Scientist: The target is a HigA-family addiction module antidote protein from Acidobacteriota, possibly just one domain of it, and the binder is a 78-residue minibinder.

The target sequence: MVMQEGNIQRRVRPTHPGAVLRHMLEELTTDERDQFATLTPKELAKRLGVPARAINELIHERRAMTADMAIRLSRVFKTTPDIWMNLQKAVDLWDAAQANKNQYAKLRPIAA

The starting binder: MSKRERVKELYEKAREVVAEEVGEEEAEKLFSEVDEEEAIEKFEEVLENRGEKIGDVELILPDLAGPLIIWILLKLLA

This is the structural model for those sequences.
């Protein structure tokens, strides 16, 4: 939906939710006035109750955002879980379309 | 069209890209939480930091959705 019917055919990959998280952590850890100044990926993982590798893989876009992680992040960052899941959906649709466009082009709607 | 009017027009297009990425309902929630004039000023700052001429900005609009999303989320934590 998002990547299918935008007002312009998209030429670049949508924003991965891990990239959003990575940049937020970078901004938070460089702002000495912020209560999150020591919020490293390792410290975030501890606060979320998840292994550090889960956060490291997510912020490097090697792991997909899951509903469980989206809910955990929504509690820490005052977001909805939906924003994290919608970002992942857009990336997943883009990646699939890029990888399998010829296969999908052969599919036809079910006729009435 | 003045520079300010053009920046606002590009901002509106960037909001549409955000809506494509996070969904219409989520985008509306995000942008409703921040002052529109402040958001336009931040968007202009992002454009200037990239060194883009206003005439060429539509080619990079998809790249600008992320910075806006990040800025709003950080604003909400403050």
């Amino acid at each position: 939906m998002v990547m299918q019917e935008g007002n312009i055919q998209r030429r670049v990959r949508p924003t991965h939710p891990g990239a959003v998280l990575r940049h937020m952590l970078e901004e938070l850890t460089t702002d000495e006035r912020d209560q999150f100044a020591t919020l490293t990926p390792k410290e975030l993982a501890k606060r979320l109750g998840v292994p550090a590798r889960a956060i490291n893989e997510l912020i490097h876009e090697r792991r997909a955002m899951t509903a469980d992680m989206a809910i955990r992040l929504s509690r820490v960052f005052k977001t909805t879980p939906d924003i994290w899941m919608n970002l992942q959906k857009a990336v997943d649709l883009w990646d699939a379309a890029q990888a399998n466009k010829n296969q999908y082009a052969k599919l036809r709607p079910i006729a009435a | 069209m003045s520079k300010r009017e053009r920046v606002k027009e590009l901002y509106e297009k960037a909001r549409e890209v955000v809506a494509e990425e996070v969904g219409e309902e989520e985008a509306e929630k995000l942008f409703s939480e921040v002052d529109e004039e402040e958001a336009i000023e931040k968007f202009e700052e992002v454009l200037e930091n990239r060194g883009e001429k206003i005439g060429d900005v539509e080619l990079i609009l998809p790249d600008l959705a992320g910075p806006l999303i990040i800025w709003i989320l950080l604003k909400l934590l403050a």

What does the site look like?

Colleague: The target offers a largely hydrophobic helical surface, including Val20, Met24, Leu28, Phe77, Ile83 and Leu87. Beside it lie polar residues such as Thr80 and Asp82, and a loop running from Arg10 to Thr15. Every structure and binding effect we discuss is computed rather than measured.

Scientist: Take p.Leu59Glu in binder helix 4, where the leucine has no lasting contact with the target. Does this mutant retain less affinity than the starting design?

Colleague: No, it is predicted to hold more, and it becomes the running best. Glu59 makes no lasting contact either, so the contacts don't explain the gain.

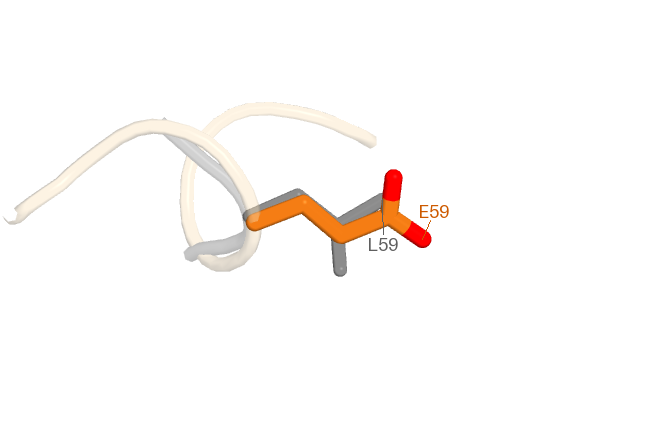
The p.Leu59Glu mutation, with the old side chain gray and the new one orange; target residues, blue in these close-ups, are too distant to appear here. The close-ups each come from a single predicted structure, whose polar contacts are dashed; the description keeps to bonds found in a majority of the models.

Scientist: Binder Glu12 in helix 1 is off the interface, and Lys29 in helix 2 grazes target Thr80. How do p.Glu12Ser and p.Lys29Asp together change affinity?

Colleague: They probably lower it, by the prediction. Neither new residue engages the target. Binder Glu21 loses its hydrogen bond to the backbone of target Thr15, and binder Glu26 stops packing against target Thr80. Asp29 may bring unwelcome negative charge near Glu26, but the two mutations can't be separated.

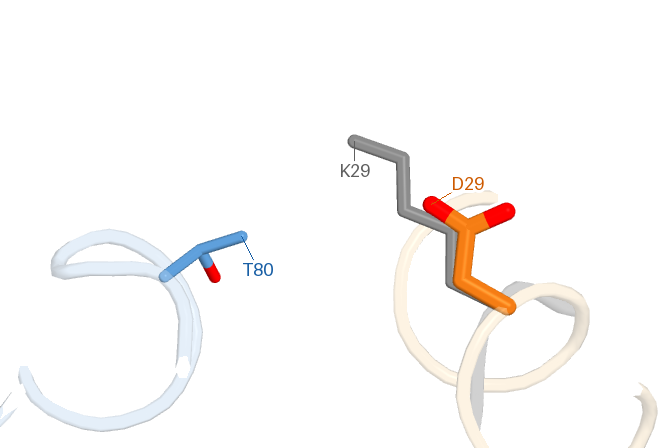
The p.Lys29Asp mutation beside target Thr80.

Scientist: Binder Glu26, in helix 2, hydrogen-bonds to target Thr80 and rests against it and Asp82, despite sharing the aspartate's charge. Is p.Glu26Asn an improvement or a regression?

Colleague: A large predicted regression, with no reliable binding arrangement emerging. Asparagine removes the charge repulsion but is shorter, so I infer that what glutamate contributes near target Thr80 outweighs that repulsion.

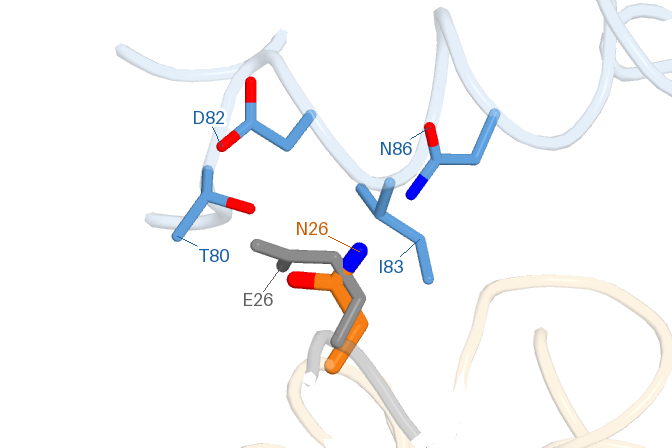
The p.Glu26Asn mutation with target Thr80, Asp82, Ile83 and Asn86.

Scientist: Binder Ile54 sits in a loop off the interface, while Ile70 in helix 4 lies against target Val20 and His23. If we make p.Ile54Gly and p.Ile70Val, do we lose affinity?

Colleague: No, we are predicted to gain it, and both mutations join the running best. Val70 keeps those neighbors and also meets target Met24, as Ile70 does in the starting design. Gly54 stays clear of the target. The smaller valine may seat the helix better, or glycine may relax the loop.

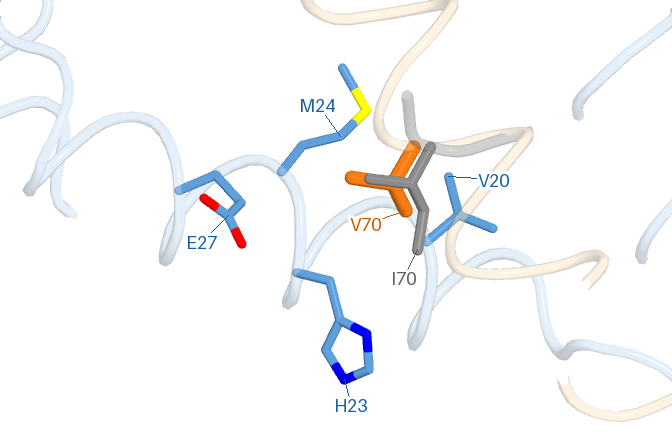
The p.Ile70Val mutation with target Val20, His23, Met24 and Glu27.

Scientist: The backbone of binder Glu20 hydrogen-bonds to target Asn7, and binder Leu74 nestles against target Met24, Glu27 and Leu28. With p.Glu20Ser and p.Leu74Met, is the binder stronger or weaker?

Colleague: Neither; it is predicted to be comparable, so the running best stays. Ser20 adds a hydrogen bond to target Asn7, and Met74 keeps the leucine's partners. Flexible, hydrophobic methionine seems a fair stand-in.

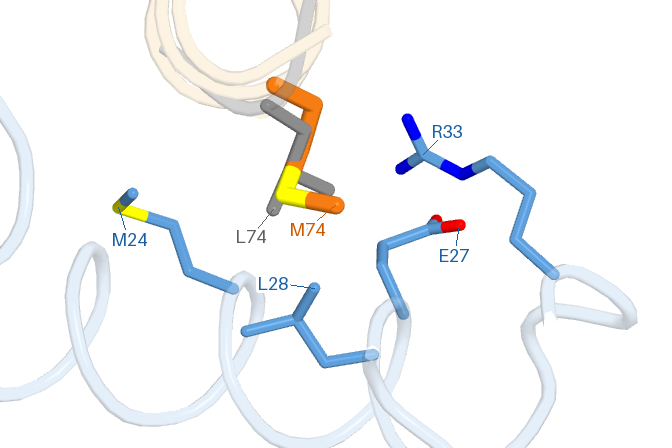
The p.Leu74Met mutation with target Met24, Glu27, Leu28 and Arg33.

Scientist: Now p.Glu26Gln, p.Val70Ile and p.Leu77Lys. Binder Glu26 holds target Thr80, Val70 covers target Val20, His23 and Met24, and Leu77 meets target Phe36 and Phe77. Does this mutant retain less affinity than the running best?

Colleague: Yes, far less in the prediction, which yields no trustworthy complex. Lysine would put charge against aromatic rings, and glutamine keeps glutamate's length without its charge. Either could be responsible, and the return to isoleucine may contribute.

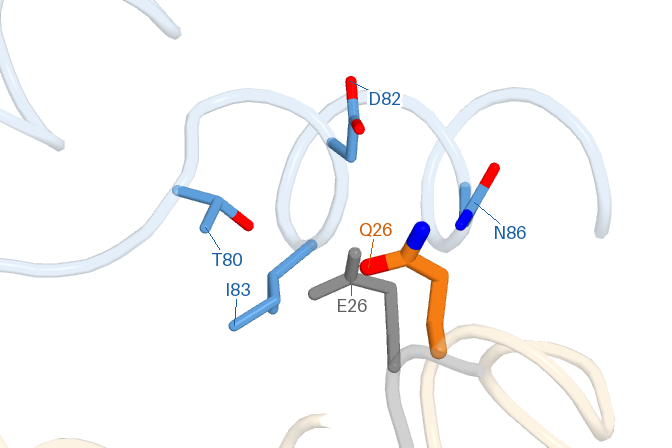
The p.Glu26Gln mutation with target Thr80, Asp82, Ile83 and Asn86.

Scientist: Binder Val22 in helix 1 touches target Ile83 and Leu87, and its backbone hydrogen-bonds to target Asn86. Binder Gly66 in helix 4 just brushes target Thr15. How do p.Val22Gln and p.Gly66Tyr change affinity?

Colleague: They probably lower it sharply, as modelled. Gln22 adds hydrogen bonds to target Asn86 and the Ile83 backbone but leaves Leu87, while Tyr66 presses against target Thr15 and Leu87. The binder moves, and its Glu21 loses target Pro14 and Thr15. The added bulk may pry it out of place.

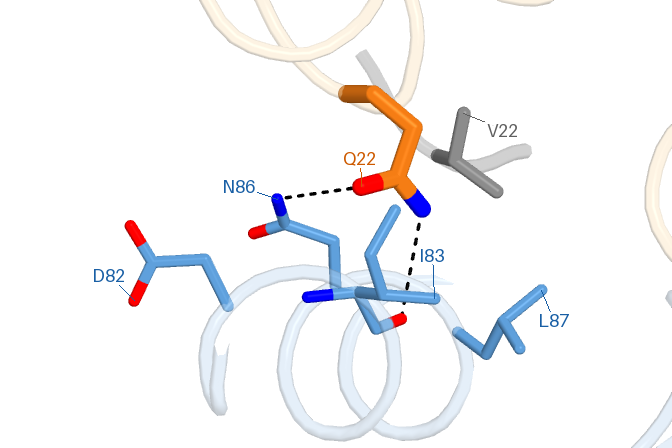
The p.Val22Gln mutation with target Asp82, Ile83, Asn86 and Leu87.

Scientist: Consider p.Glu26Asn alone on the present running best, which now has Gly54 and Val70. Glu26 still lies by target Thr80 and Asp82. Improvement or regression?

Colleague: A predicted regression, though milder than before. Asn26 rests on target Ile83 and has no hydrogen bond to Thr80, while binder Val22 and Leu73 both lose Ile83. The shorter side chain appears to disturb its neighbors' packing too.

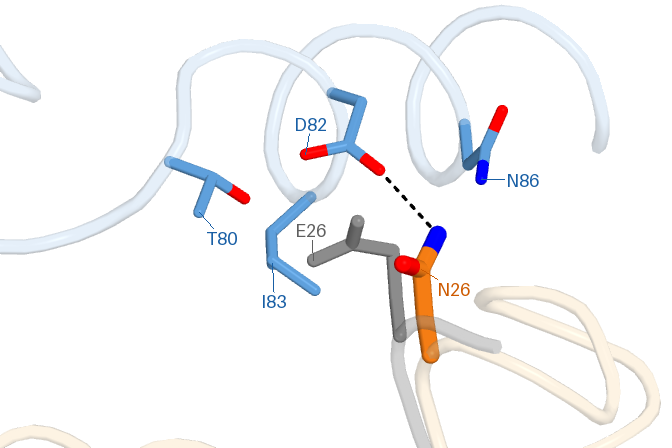
The p.Glu26Asn mutation with target Thr80, Asp82, Ile83 and Asn86.

Scientist: Binder Leu74 lies against target Met24, Glu27 and Leu28. If we make p.Leu74Phe, do we lose affinity?

Colleague: Yes, predicted affinity falls steeply. Phe74 keeps target Glu27 and Leu28 but trades Met24 for Asp31. The rigid ring probably fits poorly where leucine or methionine can settle, and ends up beside an acidic residue.

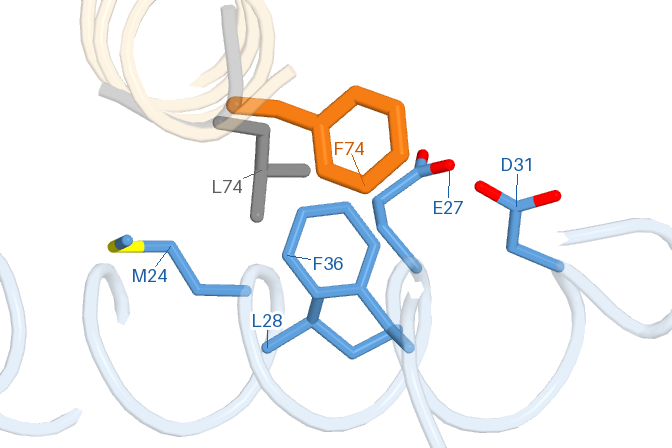
The p.Leu74Phe mutation with target Met24, Glu27, Leu28, Asp31 and Phe36.

Scientist: Ala78, at the binder's C-terminus, makes no persistent target contact. Would p.Ala78Gly give a stronger or weaker binder?

Colleague: Neither; the prediction is about level, and the mutation isn't kept. Gly78 only skims target Arg33, so this position seems to contribute little.

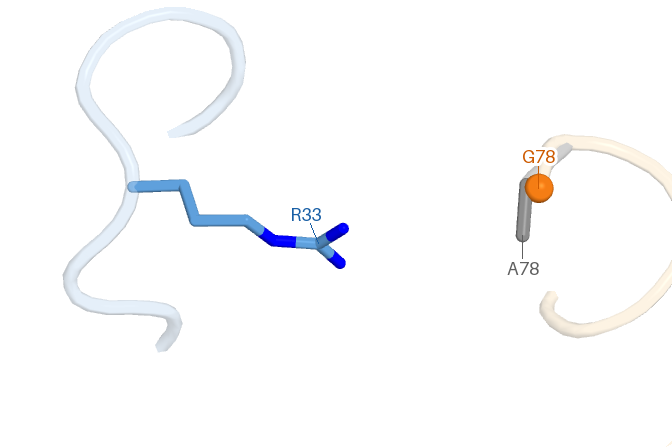
The p.Ala78Gly mutation near target Arg33.

Scientist: Next, p.Glu26Asp with p.Ile69Val. Binder Glu26 hydrogen-bonds to target Thr80, and Ile69 in helix 4 sits against target Val20. Does this mutant retain less affinity than the running best?

Colleague: Yes, it is predicted to retain much less. Asp26 keeps the hydrogen bond and stays near target Asp82's like charge, but its packing moves to Ile83, which binder Leu73 loses. Val69 hardly reaches target Val20. Either shortening could be costly; keeping the charge and hydrogen bond doesn't rescue this pair.

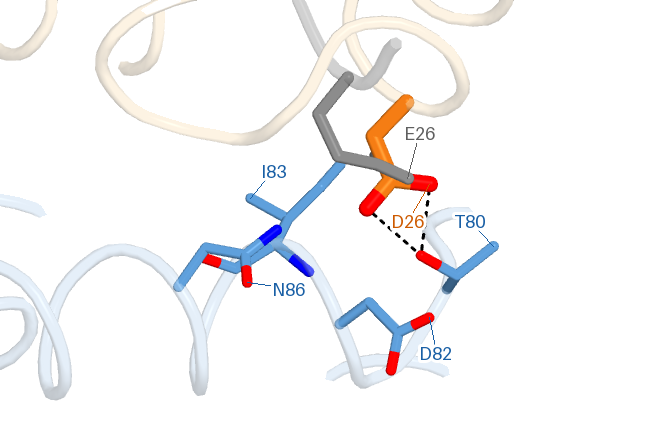
The p.Glu26Asp mutation with target Thr80, Asp82, Ile83 and Asn86.

Scientist: Binder Glu12 is off the interface. In helix 4, Pro62 grazes target Arg10 and Val12, and Gly66 grazes target Thr15. How do p.Glu12Lys, p.Pro62Ala and p.Gly66Thr change affinity?

Colleague: They probably raise it, by the prediction, and all three enter the running best. Ala62 settles against target Val12, and Thr66 touches and hydrogen-bonds to target Thr15. Binder Asp56 gains a salt bridge to target Arg11, and binder Glu58 contacts that arginine and hydrogen-bonds to its backbone. Lys12 stays away. The binder seems to grip the target's loop more closely, though no single mutation can take the credit.

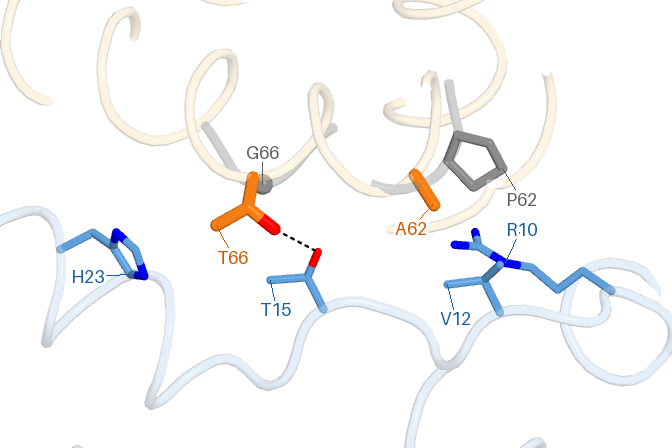
The p.Gly66Thr and p.Pro62Ala mutations with target Arg10, Val12, Thr15 and His23.

Scientist: What about p.Glu16Leu, p.Glu26Asn and p.Leu74Val? Binder Glu16 has no target partner, Glu26 holds target Thr80, and Leu74 meets target Met24, Glu27 and Leu28. Improvement or regression?

Colleague: A predicted regression. Leu16 finds no partner, and Val74 no longer reaches target Glu27. Asn26 again swaps target Thr80 for Ile83, which binder Val22 and Leu73 lose. That echoes the lone asparagine mutation, so it plausibly explains some of the drop.

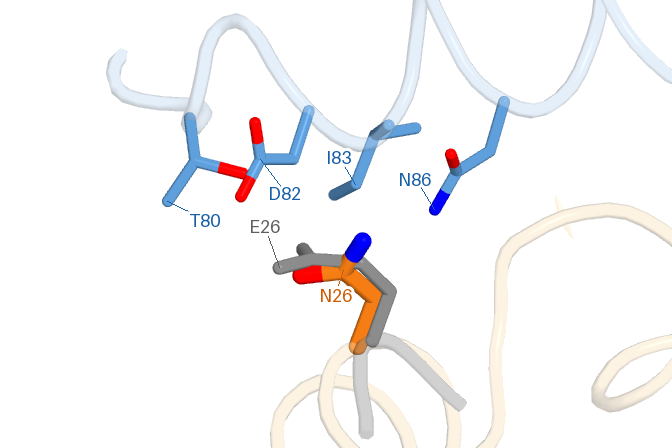
The p.Glu26Asn mutation with target Thr80, Asp82, Ile83 and Asn86.

Scientist: Binder Glu21, in helix 1, forms a salt bridge with target Arg10, lies against Pro14 and Thr15, and hydrogen-bonds to Thr15. Binder Glu26 holds target Thr80, and Ala62 touches target Val12. If we make p.Glu21Gln, p.Glu26Arg and p.Ala62Arg, do we lose affinity?

Colleague: Yes, predicted affinity falls heavily, and the binder finds no dependable placement. Glutamine can't form the salt bridge, and Arg62 would bring positive charge toward target Arg10 and Arg11. Arg26 might seem a match for target Asp82, but any benefit is invisible in this combination.

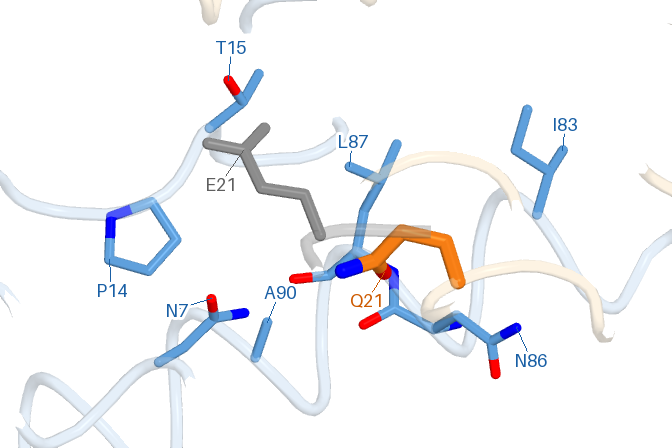
The p.Glu21Gln mutant laid onto the earlier design's pose, with target Asn7, Pro14, Thr15, Ile83, Asn86, Leu87 and Ala90.

Scientist: Binder Glu21 engages target Arg10, Pro14 and Thr15. Leu73 in helix 4 spans target Met24 and Ile83, and Leu74 meets target Met24, Glu27 and Leu28. With p.Glu21Tyr, p.Leu73Lys and p.Leu74Met, stronger or weaker?

Colleague: Much weaker, as predicted. Tyr21 still touches target Pro14 and Thr15 but loses the salt bridge and hydrogen bond, although binder Glu20 picks up target Arg10. Lys73 exchanges target Ile83 for Thr79, and binder Ile69 loses target Val20. Met74 keeps its contacts and seems tolerated in the earlier pair, so I suspect the other two.

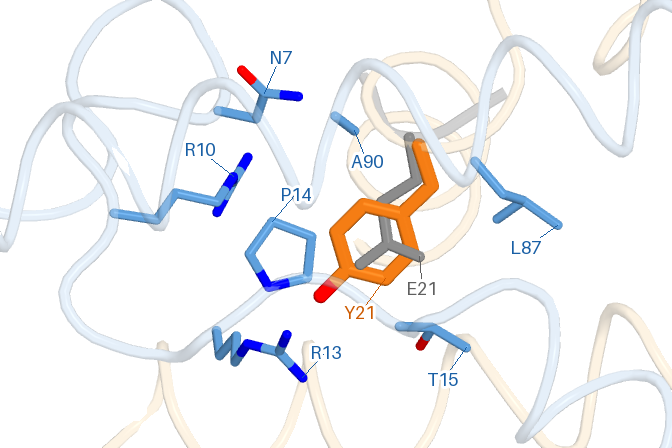
The p.Glu21Tyr mutation with target Asn7, Arg10, Arg13, Pro14, Thr15, Leu87 and Ala90.

Scientist: Now p.Glu26Phe, p.Ala62Leu and p.Leu77Thr. Binder Glu26 holds target Thr80, Ala62 touches target Val12, and Leu77 now rests on target Phe77 and Lys78. Does this mutant retain less affinity than the running best?

Colleague: Yes, far less by the prediction. Phe26 lies against target Asp82 and Ile83 and cannot make the Thr80 hydrogen bond, while binder Leu30 loses Ile83. Leu62 keeps target Val12, and Thr77 hydrogen-bonds to target Phe77's backbone but leaves Lys78. Losing Glu26 is a likely cause, though it isn't isolated here.

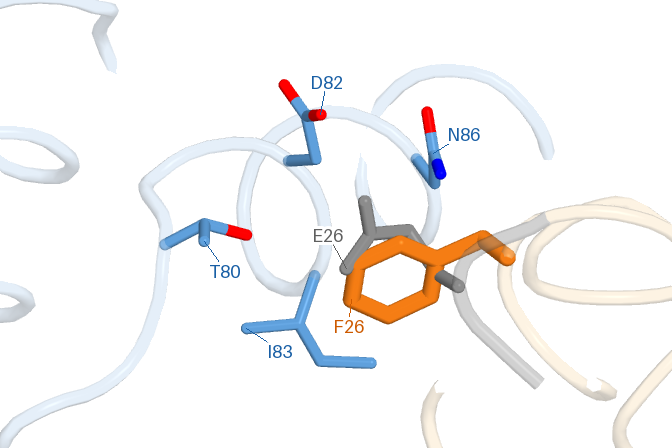
The p.Glu26Phe mutation with target Thr80, Asp82, Ile83 and Asn86.

Scientist: Binder Val17 lightly touches target Arg10, Lys29 skims target Thr80, and Leu77 meets target Phe77 and Lys78. How do p.Val17Phe, p.Lys29Pro and p.Leu77His change affinity?

Colleague: They probably lower it, as modelled. Phe17 gains packing and a backbone hydrogen bond with target Arg10, which binder Glu20 and Glu58 also engage. But Pro29 leaves the target, and His77 keeps only target Phe77. Proline may strain helix 2, and histidine is more polar than leucine, perhaps outweighing the new contacts.

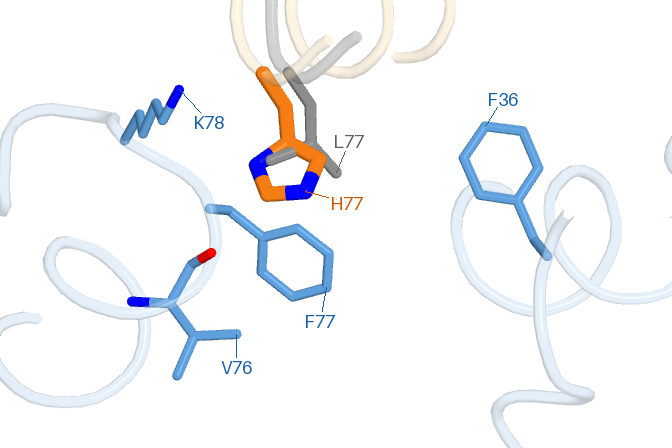
The p.Leu77His mutation with target Phe36, Val76, Phe77 and Lys78.

Scientist: Binder Val22 contacts target Ile83, Asn86 and Leu87, and Leu73 spans target Met24 and Ile83. Are p.Val22Leu and p.Leu73Phe together an improvement or a regression?

Colleague: A large predicted regression. Leu22 keeps only target Leu87, Phe73 has no stable partner, and the binder slides, losing packing against target Arg11, Val20 and Thr80. Both replacements are hydrophobic, so excess size is the likelier problem.

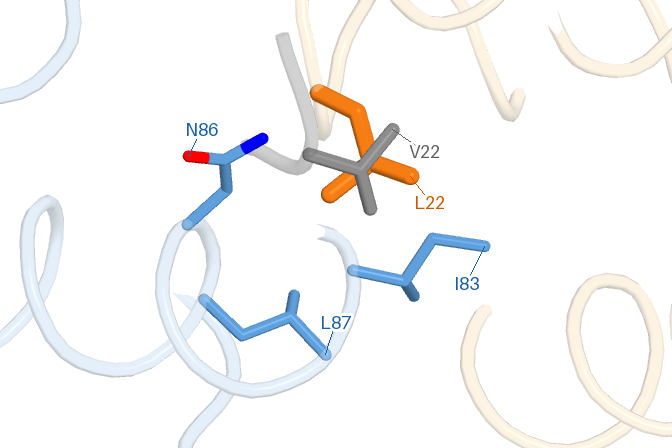
The p.Val22Leu mutation with target Ile83, Asn86 and Leu87.

Scientist: Which design comes out best overall?

Colleague: The one carrying p.Glu12Lys, p.Ile54Gly, p.Leu59Glu, p.Pro62Ala, p.Gly66Thr and p.Ile70Val. It is predicted to bind far better than the start, with a confidently modelled interface.

Its sequence: MSKRERVKELYKKAREVVAEEVGEEEAEKLFSEVDEEEAIEKFEEVLENRGEKGGDVEEILADLATPLIVWILLKLLA

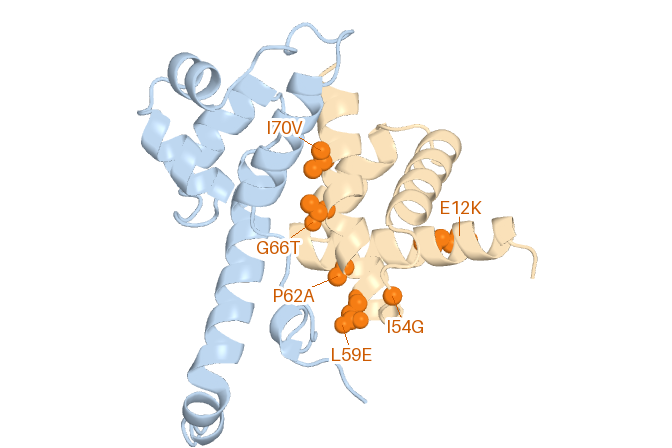
The whole final complex, with the target pale blue, the binder pale orange and the side chains that differ from the start as orange spheres.

Scientist: So what does this target want from a binder?

Colleague: The predictions favor snug aliphatic side chains over its hydrophobic surface. Binder Val22, Leu30 and Leu73 cover target Ile83; Ile69 and Val70 cover Val20; Leu73 and Leu74 cover Met24; and Leu77 meets Phe77. Around that, they favor binder Glu26 reaching target Thr80, and Glu21 engaging target Arg10 and Thr15. In the best design, binder Asp56, Glu58 and Glu59 also form salt bridges with target Arg11, while modestly sized Ala62 and Thr66 fit against target Val12 and Thr15.

They disfavor phenylalanine at binder position 74 and replacing Glu26, even to relieve its repulsion with target Asp82. On the weaker evidence of combined mutations, they also argue against removing Glu21's charge, adding bulk at binder positions 22, 66 or 73, and putting polar or charged side chains at 73 or 77.